Recognition of a bacterial PIN domain by a helical minibinder

The starting design was a 78-residue minibinder that laid its first and third helices against a largely helical surface of a bacterial PIN domain-containing protein. The structures and outcomes described here were computed rather than measured, and are plausible but unverified predictions.

Target sequence: MKKTDFYILDTKTLISAIILPDSVARKAFDKARISGQIVVSKETLDEFNGVLVRPKFDKYIPLDLRLEIIEEFEFVVKHISPKYTITDCRDEKDNKFLELALTVKAKAIITGDKDLLTLNPYHDILIINANEFLLTN

Starting design: MRRRRRRRRRLFSFDILAVIYYLAMGKSEVKIEGMTEEEKEKFRRYQEEYAKIFKEDPELAEEVKKFFKELEEEFKKR

Modelled complex:
Amino acid sequence: MKKTDFYILDTKTLISAIILPDSVARKAFDKARISGQIVVSKETLDEFNGVLVRPKFDKYIPLDLRLEIIEEFEFVVKHISPKYTITDCRDEKDNKFLELALTVKAKAIITGDKDLLTLNPYHDILIINANEFLLTN
Amino acid sequence: MRRRRRRRRRLFSFDILAVIYYLAMGKSEVKIEGMTEEEKEKFRRYQEEYAKIFKEDPELAEEVKKFFKELEEEFKKR
């Protein structure tokens, strides 16, 4: 009767994890995948995809490769439709992470965003950065 | 006979992006274990192509390295 732990990475942490193979964010990403499941909603996935396709990457990272990354990421993560509308975060763009986290009763939101971090703990959900997450059991 | 491996799909595209990153940072080659034969062929093509591009155009190599370094600095503020 093993409970699956659900993890949410905010967009900046997720982009860092994917692009920078030696980063603390990548280690946190790997740990979350080993320890449980990374979850996304349509809203969080749309934000991630939107950043990764920006023209600023075109000169350095081929678009075809970035589209492959999007496809592979979408395949390996769990897709959830949020059940709540939340306005607790000062930056309204960040409420989608709280909505998703409450819906799945996530173990943690992994983020460096100060507006999210100040809400820790959010109900029984940890809101911590990648370094702090790497120190958890 | 059933073969169910979809949910354990490797993130091979992450490994390909890492090739570009490590070559831009100055590594002479990149090794990754556990690839299928199809993945090995694609990996080899990417490594050979970017190694040649960066060797023949050192200014581009420095630009790509600077791009990744700037991203690293931006994300360290988290």
């Amino acid at each position: 009767m093993k409970k699956t732990d659900f993890y949410i990475l905010d967009t900046k942490t997720l982009i860092s994890a994917i692009i920078l193979p030696d980063s603390v964010a990548r280690k946190a990403f790997d740990k979350a995948r080993i320890s449980g499941q990374i979850v996304v909603s349509k809203e969080t996935l749309d934000e991630f995809n939107g950043v990764l396709v920006r023209p600023k990457f075109d000169k350095y990272i081929p678009l075809d490769l970035r589209l492959e990354i999007i496809e592979e990421f979408e395949f390996v993560v769990k897709h959830i439709s949020p059940k709540y509308t939340i306005t607790d975060c000062r930056d309204e763009k960040d409420n989608k992470f709280l909505e998703l986290a409450l819906t799945v009763k996530a173990k943690a939101i992994i983020t460096g965003d100060k507006d999210l971090l100040t809400l820790n703990p959010y109900h029984d959900i940890l809101i911590i950065n990648a370094n702090e997450f790497l120190l958890t059991n | 006979m059933r073969r169910r491996r979809r949910r354990r799909r490797r993130l091979f595209s992450f490994d390909i992006l890492a090739v570009i990153y490590y070559l831009a940072m100055g590594k002479s080659e990149v090794k990754i274990e556990g690839m299928t034969e199809e993945e090995k062929e694609k990996f080899r093509r990417y490594q050979e192509e970017y190694a040649k591009i960066f060797k023949e155009d050192p200014e581009l190599a420095e630009e790509v390295k600077k791009f990744f370094k700037e991203l690293e600095e931006e994300f360290k503020k988290r």

In the first helix, Phe14 and Leu17 covered a hydrophobic patch that included the target's Ile18, Ile19, Phe29 and Ile69, while Phe12 and Ser13 hydrogen-bonded to the target's Glu72. The third helix presented Phe67, Phe68, Leu71 and Phe75 to a stretch running from the target's Tyr60 past Ile19 to Lys12.

The first mutant combined L11D and Y50L. Leu11, in the loop before the first helix, had rested on the target's Phe29, Arg33, Glu72 and Val76; Tyr50, in the second helix, had grazed the target's Pro62. The pair appeared to impair binding severely. Asp11 formed a salt bridge with Arg33, but Leu50 made no lasting contact, the binder shifted, and its backbone hydrogen bonds to the target's Glu72 disappeared. The salt bridge was probably poor compensation, though either edit could have been responsible.

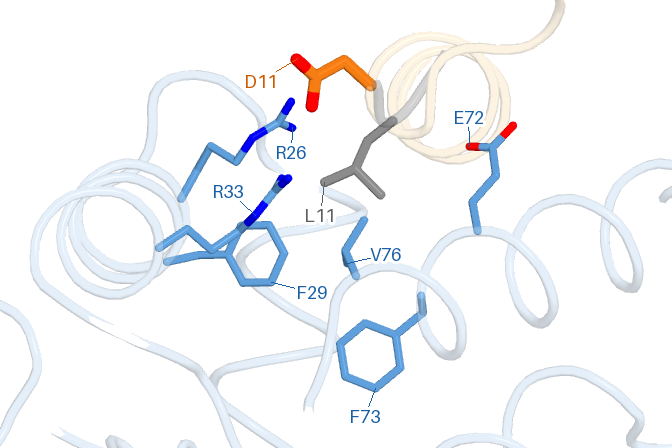
L11D beside the target's Phe29, Arg33, Glu72 and Val76, with the old side chain gray, the new one orange and target residues blue. Throughout, dashed lines are the polar contacts of just the one model drawn; the text counts only contacts that most of the models share.

L11E altered the same leucine alone. What it did to predicted binding, relative to the starting design, was reduce it. Glu11 paired with the target's Arg33 but gave up the leucine's packing, suggesting that the charge did not repay the lost nonpolar contact.

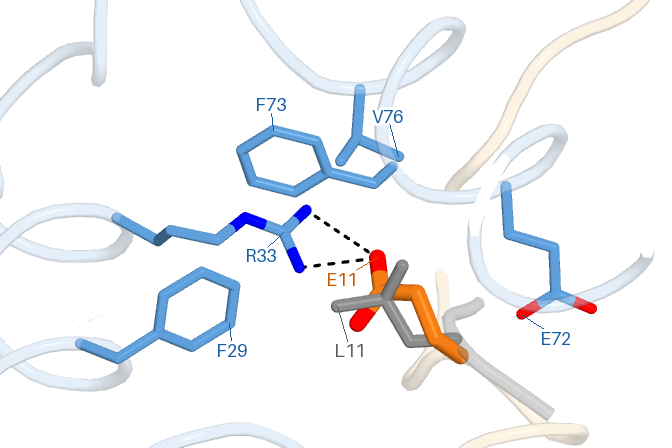
L11E with the target's Phe29, Arg33, Glu72 and Val76.

V64H and R78Q came together. Val64, in the third helix, had lain against the target's Tyr60, and the terminal Arg78 against the target's Lys12. The computed effect on binding was positive, and both edits were carried forward. His64 still met Tyr60, while Gln78 touched Lys12 and the target's Gly112. Removing one of two neighboring positive charges plausibly helped, but neither edit was tested alone.

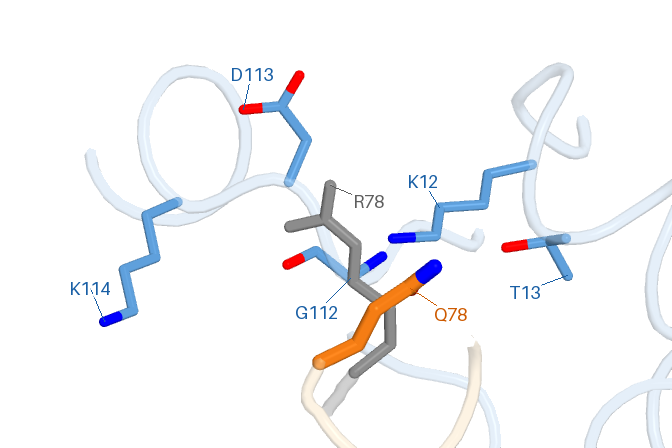
R78Q with the target's Lys12, Gly112 and Asp113.

The next mutant carried E72M and E74Q in the third helix. The binder's Glu72 had leaned on the target's Leu20, and Glu74 had brushed the target's Lys12 and Lys56. Introducing them gave no shift in predicted binding, and they were set aside. Met72 kept the Leu20 contact and Gln74 remained peripheral, so neither acid seemed essential.

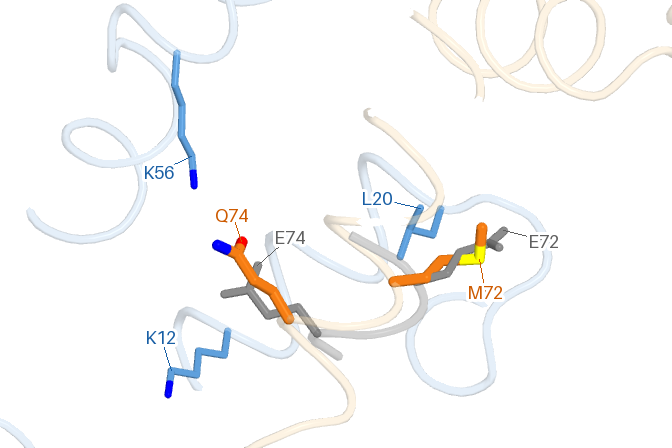
E72M and E74Q with the target's Lys12, Leu20 and Lys56.

L11E then returned, this time alongside His64 and Gln78, again replacing the leucine seated between the target's Phe29 and Val76. Relative to the best design so far, modelled affinity was neither raised nor lowered. Glu11 bridged to the target's Arg33 and now also packed on Val76, which may explain the milder result. Leucine stayed.

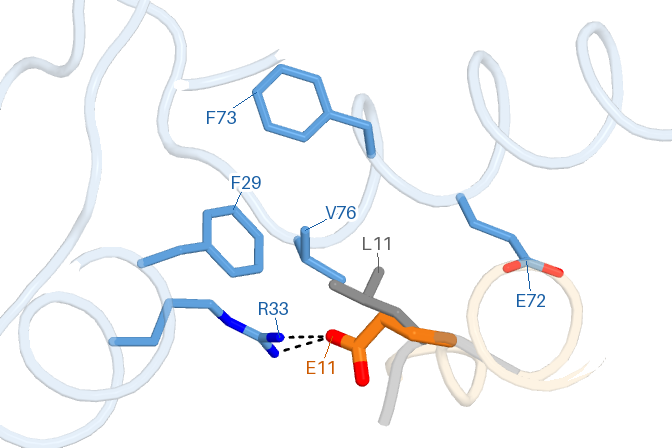
L11E among the target's Phe29, Arg33, Phe73 and Val76.

Y21L and L71I changed both contacting helices. Tyr21 had covered the target's Leu20 and Pro21, and Leu71 the target's Ile19 and Leu20. The combination appeared to weaken binding greatly. Leu21 retained only Pro21, Ile71 traded Leu20 for the target's Phe57, and the binder's Phe75 lost the target's Ser16 and Leu20. Uncovering Leu20 from several sides at once was a likely cause.

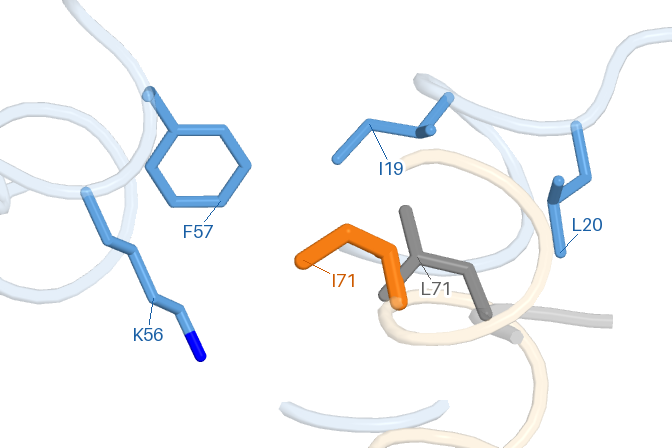
L71I with the target's Ile19, Leu20 and Phe57.

F68M and E74M replaced Phe68, which sat on the target's Ile19, and the marginal Glu74. What this mutant did to predicted binding was reduce it sharply. Met68 reached the target's Ile19 and Ile61, and Met74 hardly touched the target, but the binder's Phe67, Leu71 and Phe75 each lost a contact. The rigid ring may have helped to seat the third helix, although its removal was not isolated.

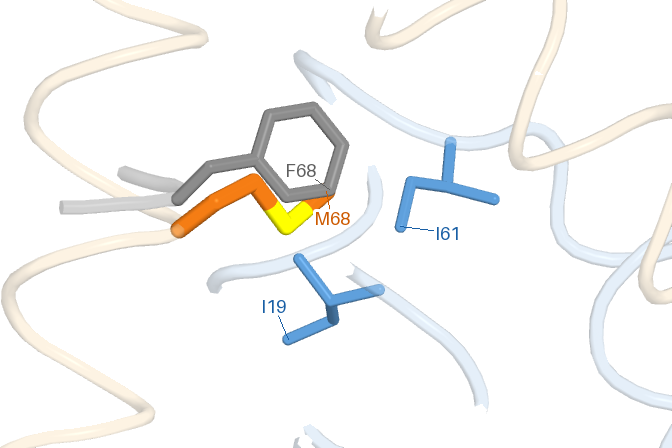
F68M with the target's Ile19 and Ile61, the old binder overlaid on the new pose.

H64T revisited the residue lying on the target's Tyr60. Its computed effect on binding was neutral, and histidine remained. Thr64 made the same contact, as valine had, so this position seemed undemanding. That also hinted that R78Q had supplied the earlier gain.

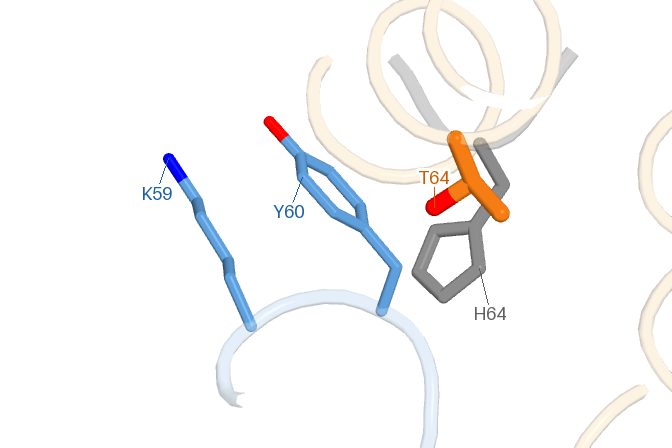
H64T with the target's Lys59 and Tyr60.

Y50F and F68P altered the tyrosine near the target's Pro62 and the phenylalanine on the target's Ile19. Introducing them brought a steep decline in predicted binding. Phe50 packed on Pro62 and Pro68 on the target's Ile19 and Leu20, yet the binder's Leu17, Phe67 and Phe75 all shed contacts. Proline lacks the amide hydrogen that a helix needs, making it the likelier, though unproven, culprit.

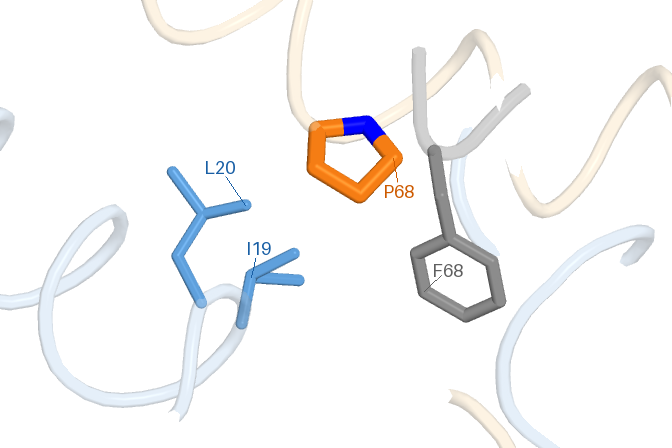
F68P with the target's Ile19 and Leu20.

Consider F75Y, near the end of the third helix, where the binder's ring had touched the target's Lys12, Ile15, Ser16 and Leu20. Expected affinity was essentially unchanged, and the edit was dropped. Tyr75 held all of these except Leu20, suggesting that a hydroxyl was tolerated but offered no advantage.

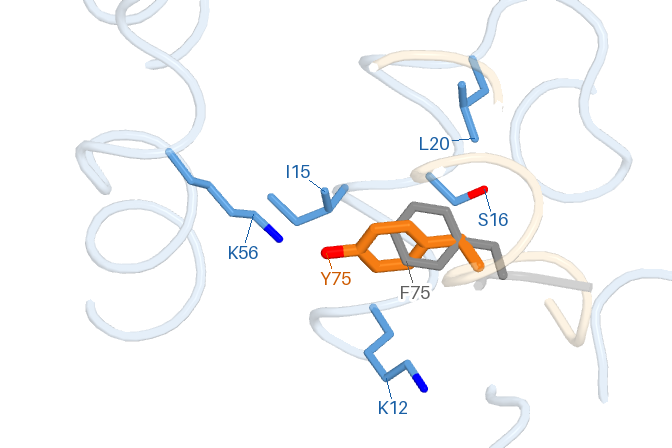
F75Y with the target's Lys12, Ile15, Ser16 and Leu20.

L17I changed a central residue that had contacted the target's Ile18, Ile19, Ile61 and Ile69. It appeared to have no effect on binding and was not retained. Ile17 exchanged Ile18 for the target's Leu65; either aliphatic shape apparently suited this hydrophobic patch.

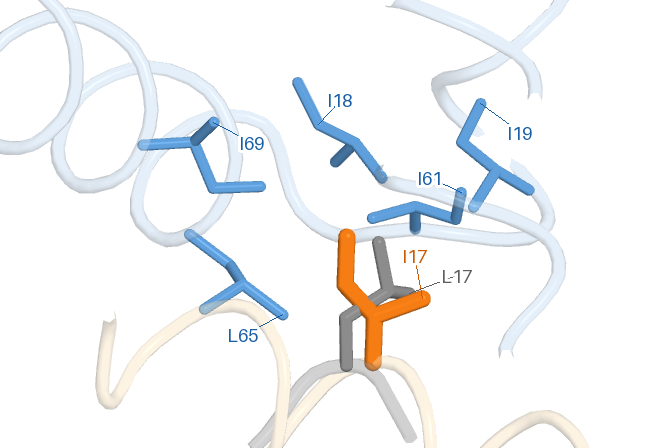
L17I with the target's Ile18, Ile19, Ile61, Leu65 and Ile69.

R10Q was paired with K42A. Arg10, in the leading loop, had no persistent partner, whereas Lys42, in the second helix, formed a salt bridge with the target's Glu68. What the mutant did to predicted binding was essentially nothing, and neither edit was kept. Gln10 hydrogen-bonded to the target's Arg33 and touched its Val76, while Ala42 lost the bridge. The changes may have cancelled, or both may have mattered little.

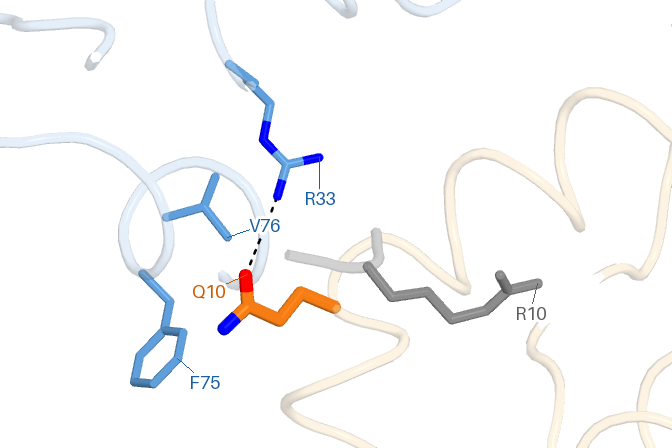
R10Q with the target's Arg33, Phe75 and Val76.

A18Q and E74P replaced Ala18, which faced the target's Pro21, and Glu74 at the edge of the interface. The computed effect on binding was negative. Gln18 still met Pro21, but Pro74 made no steady contact, and the binder's Phe75 and Gln78 lost the target's Ile15 and Lys12, respectively. Proline may have distorted the end of the helix, though A18Q could have contributed.

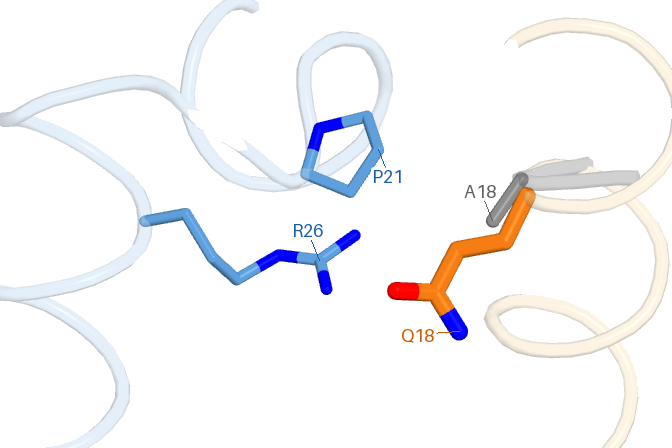
A18Q with the target's Pro21 and Arg26.

F67W enlarged the ring lying against the target's Phe57, Tyr60 and Ile61. Introducing it produced no shift in predicted binding, so phenylalanine stayed. Trp67 had the same partners, implying room for a larger aromatic group but little reward.

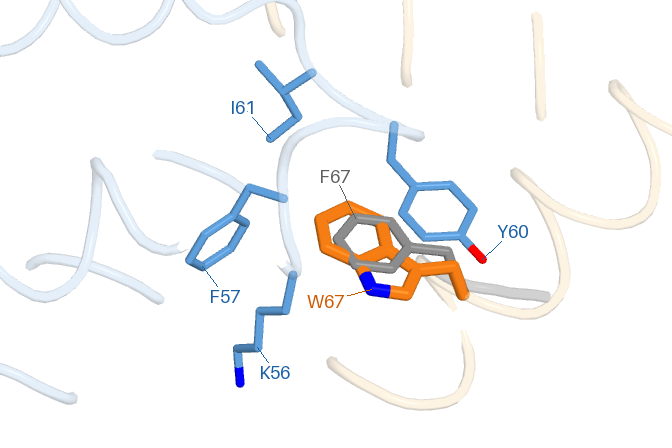
F67W with the target's Phe57, Tyr60 and Ile61.

E72Y placed a ring where the binder's glutamate had touched the target's Leu20. Relative to the best design so far, modelled affinity neither rose nor fell, and the edit was left behind. Tyr72 packed on Leu20 as glutamate and methionine had, so various long side chains seemed adequate.

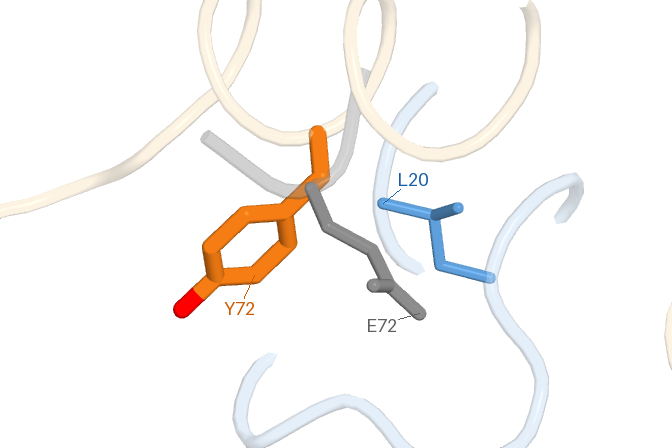
E72Y with the target's Leu20.

F12N and Y50M changed Phe12, whose backbone bonded to the target's Glu72, and Tyr50 beside the target's Pro62. Together they appeared to impair binding. Asn12 preserved the hydrogen bond, Met50 had no stable contact, and the binder's Lys42 lost its salt bridge. These differences hardly explained the decline; the two rings may have supported the binder's own fold.

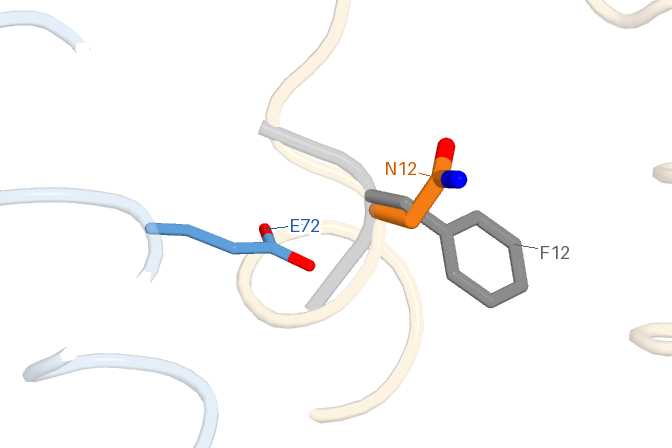
F12N with the target's Glu72.

I20L altered a first-helix residue that had only skimmed the target's Tyr60, Pro62 and Leu65. What it did to predicted binding was reduce it. Leu20 of the binder packed on the target's Ile61, and other contacts were gained elsewhere, so the contacts offered no explanation.

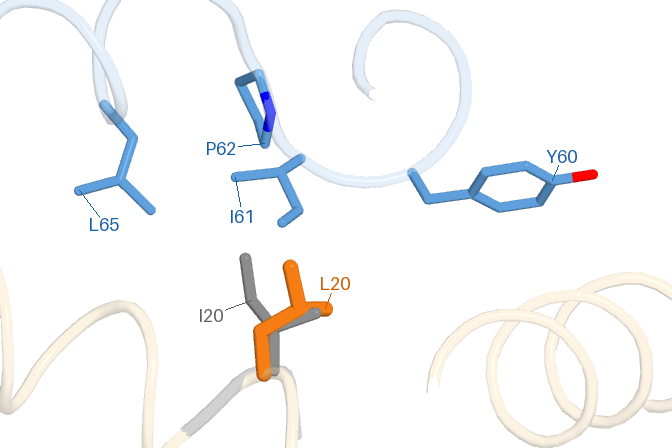
I20L with the target's Tyr60, Ile61, Pro62 and Leu65.

I16L made the same exchange one turn earlier, where Ile16 had rested on the target's Leu65. Its computed effect on binding was positive, and it joined the best design so far. Leu16 kept that contact, and the binder's Tyr46 now packed on Leu65 too. Moving the side-chain branch outward may have let the first two helices close around this residue.

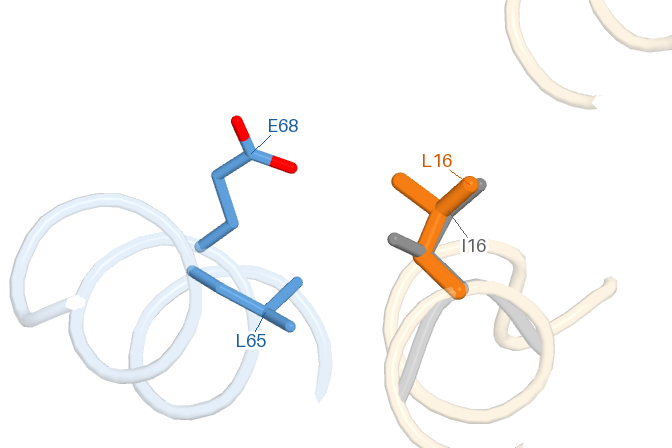
I16L with the target's Leu65 and Glu68.

R9G was combined with F75Y. Arg9, in the leading loop, had lain on the target's Phe75, while the binder's own Phe75 occupied its site beside the target's Lys12 and Leu20. Introducing the pair gave no shift in predicted binding, and it was not adopted. Gly9 only grazed the target's Arg33 and Tyr75 again lost Leu20, suggesting that the arginine was dispensable.

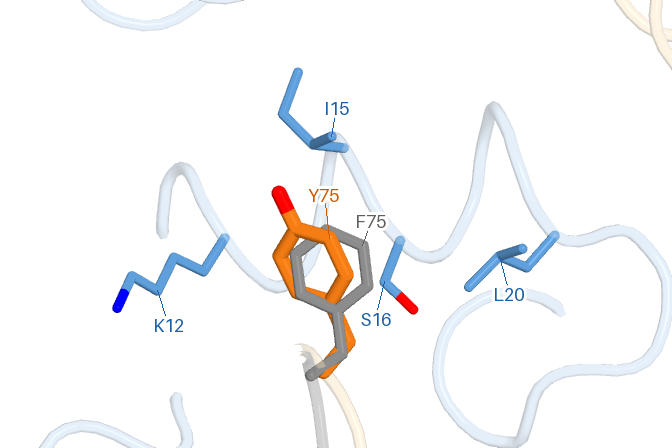
F75Y beside the target's Lys12, Ile15, Ser16 and Leu20.

The best design overall carried I16L, V64H and R78Q. It was predicted to bind better than the starting design, with a confidently modelled interface.

Final design: MRRRRRRRRRLFSFDLLAVIYYLAMGKSEVKIEGMTEEEKEKFRRYQEEYAKIFKEDPELAEEHKKFFKELEEEFKKQ

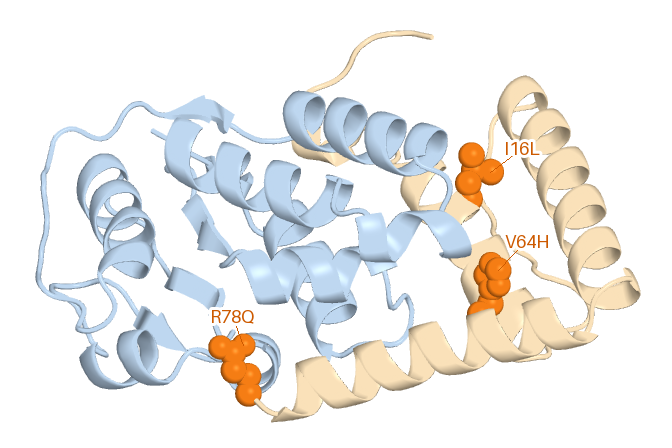
The final complex, with the target pale blue, the binder pale orange and the side chains that differ from the start as orange spheres.

The predictions favored a binder that covered this target's hydrophobic surface with both helices. In the first, that meant leucine at 16 against the target's Leu65, leucine or isoleucine at 17, and isoleucine rather than leucine at 20. The binder's Ser13 and Phe14 made central contacts but were never varied. In the third helix, aromatic rings suited 67 and 75, positions 64 and 72 were permissive, and neutral glutamine at 78 was probably preferable to arginine beside the target's Lys12. The binder's Phe12, Tyr21, Tyr50, Phe68 and Leu71 seemed best preserved, although each was changed only in combination. The predictions argued against proline within the third helix, and against giving up leucine at 11 for an acid, whose salt bridge to the target's Arg33 never brought a gain.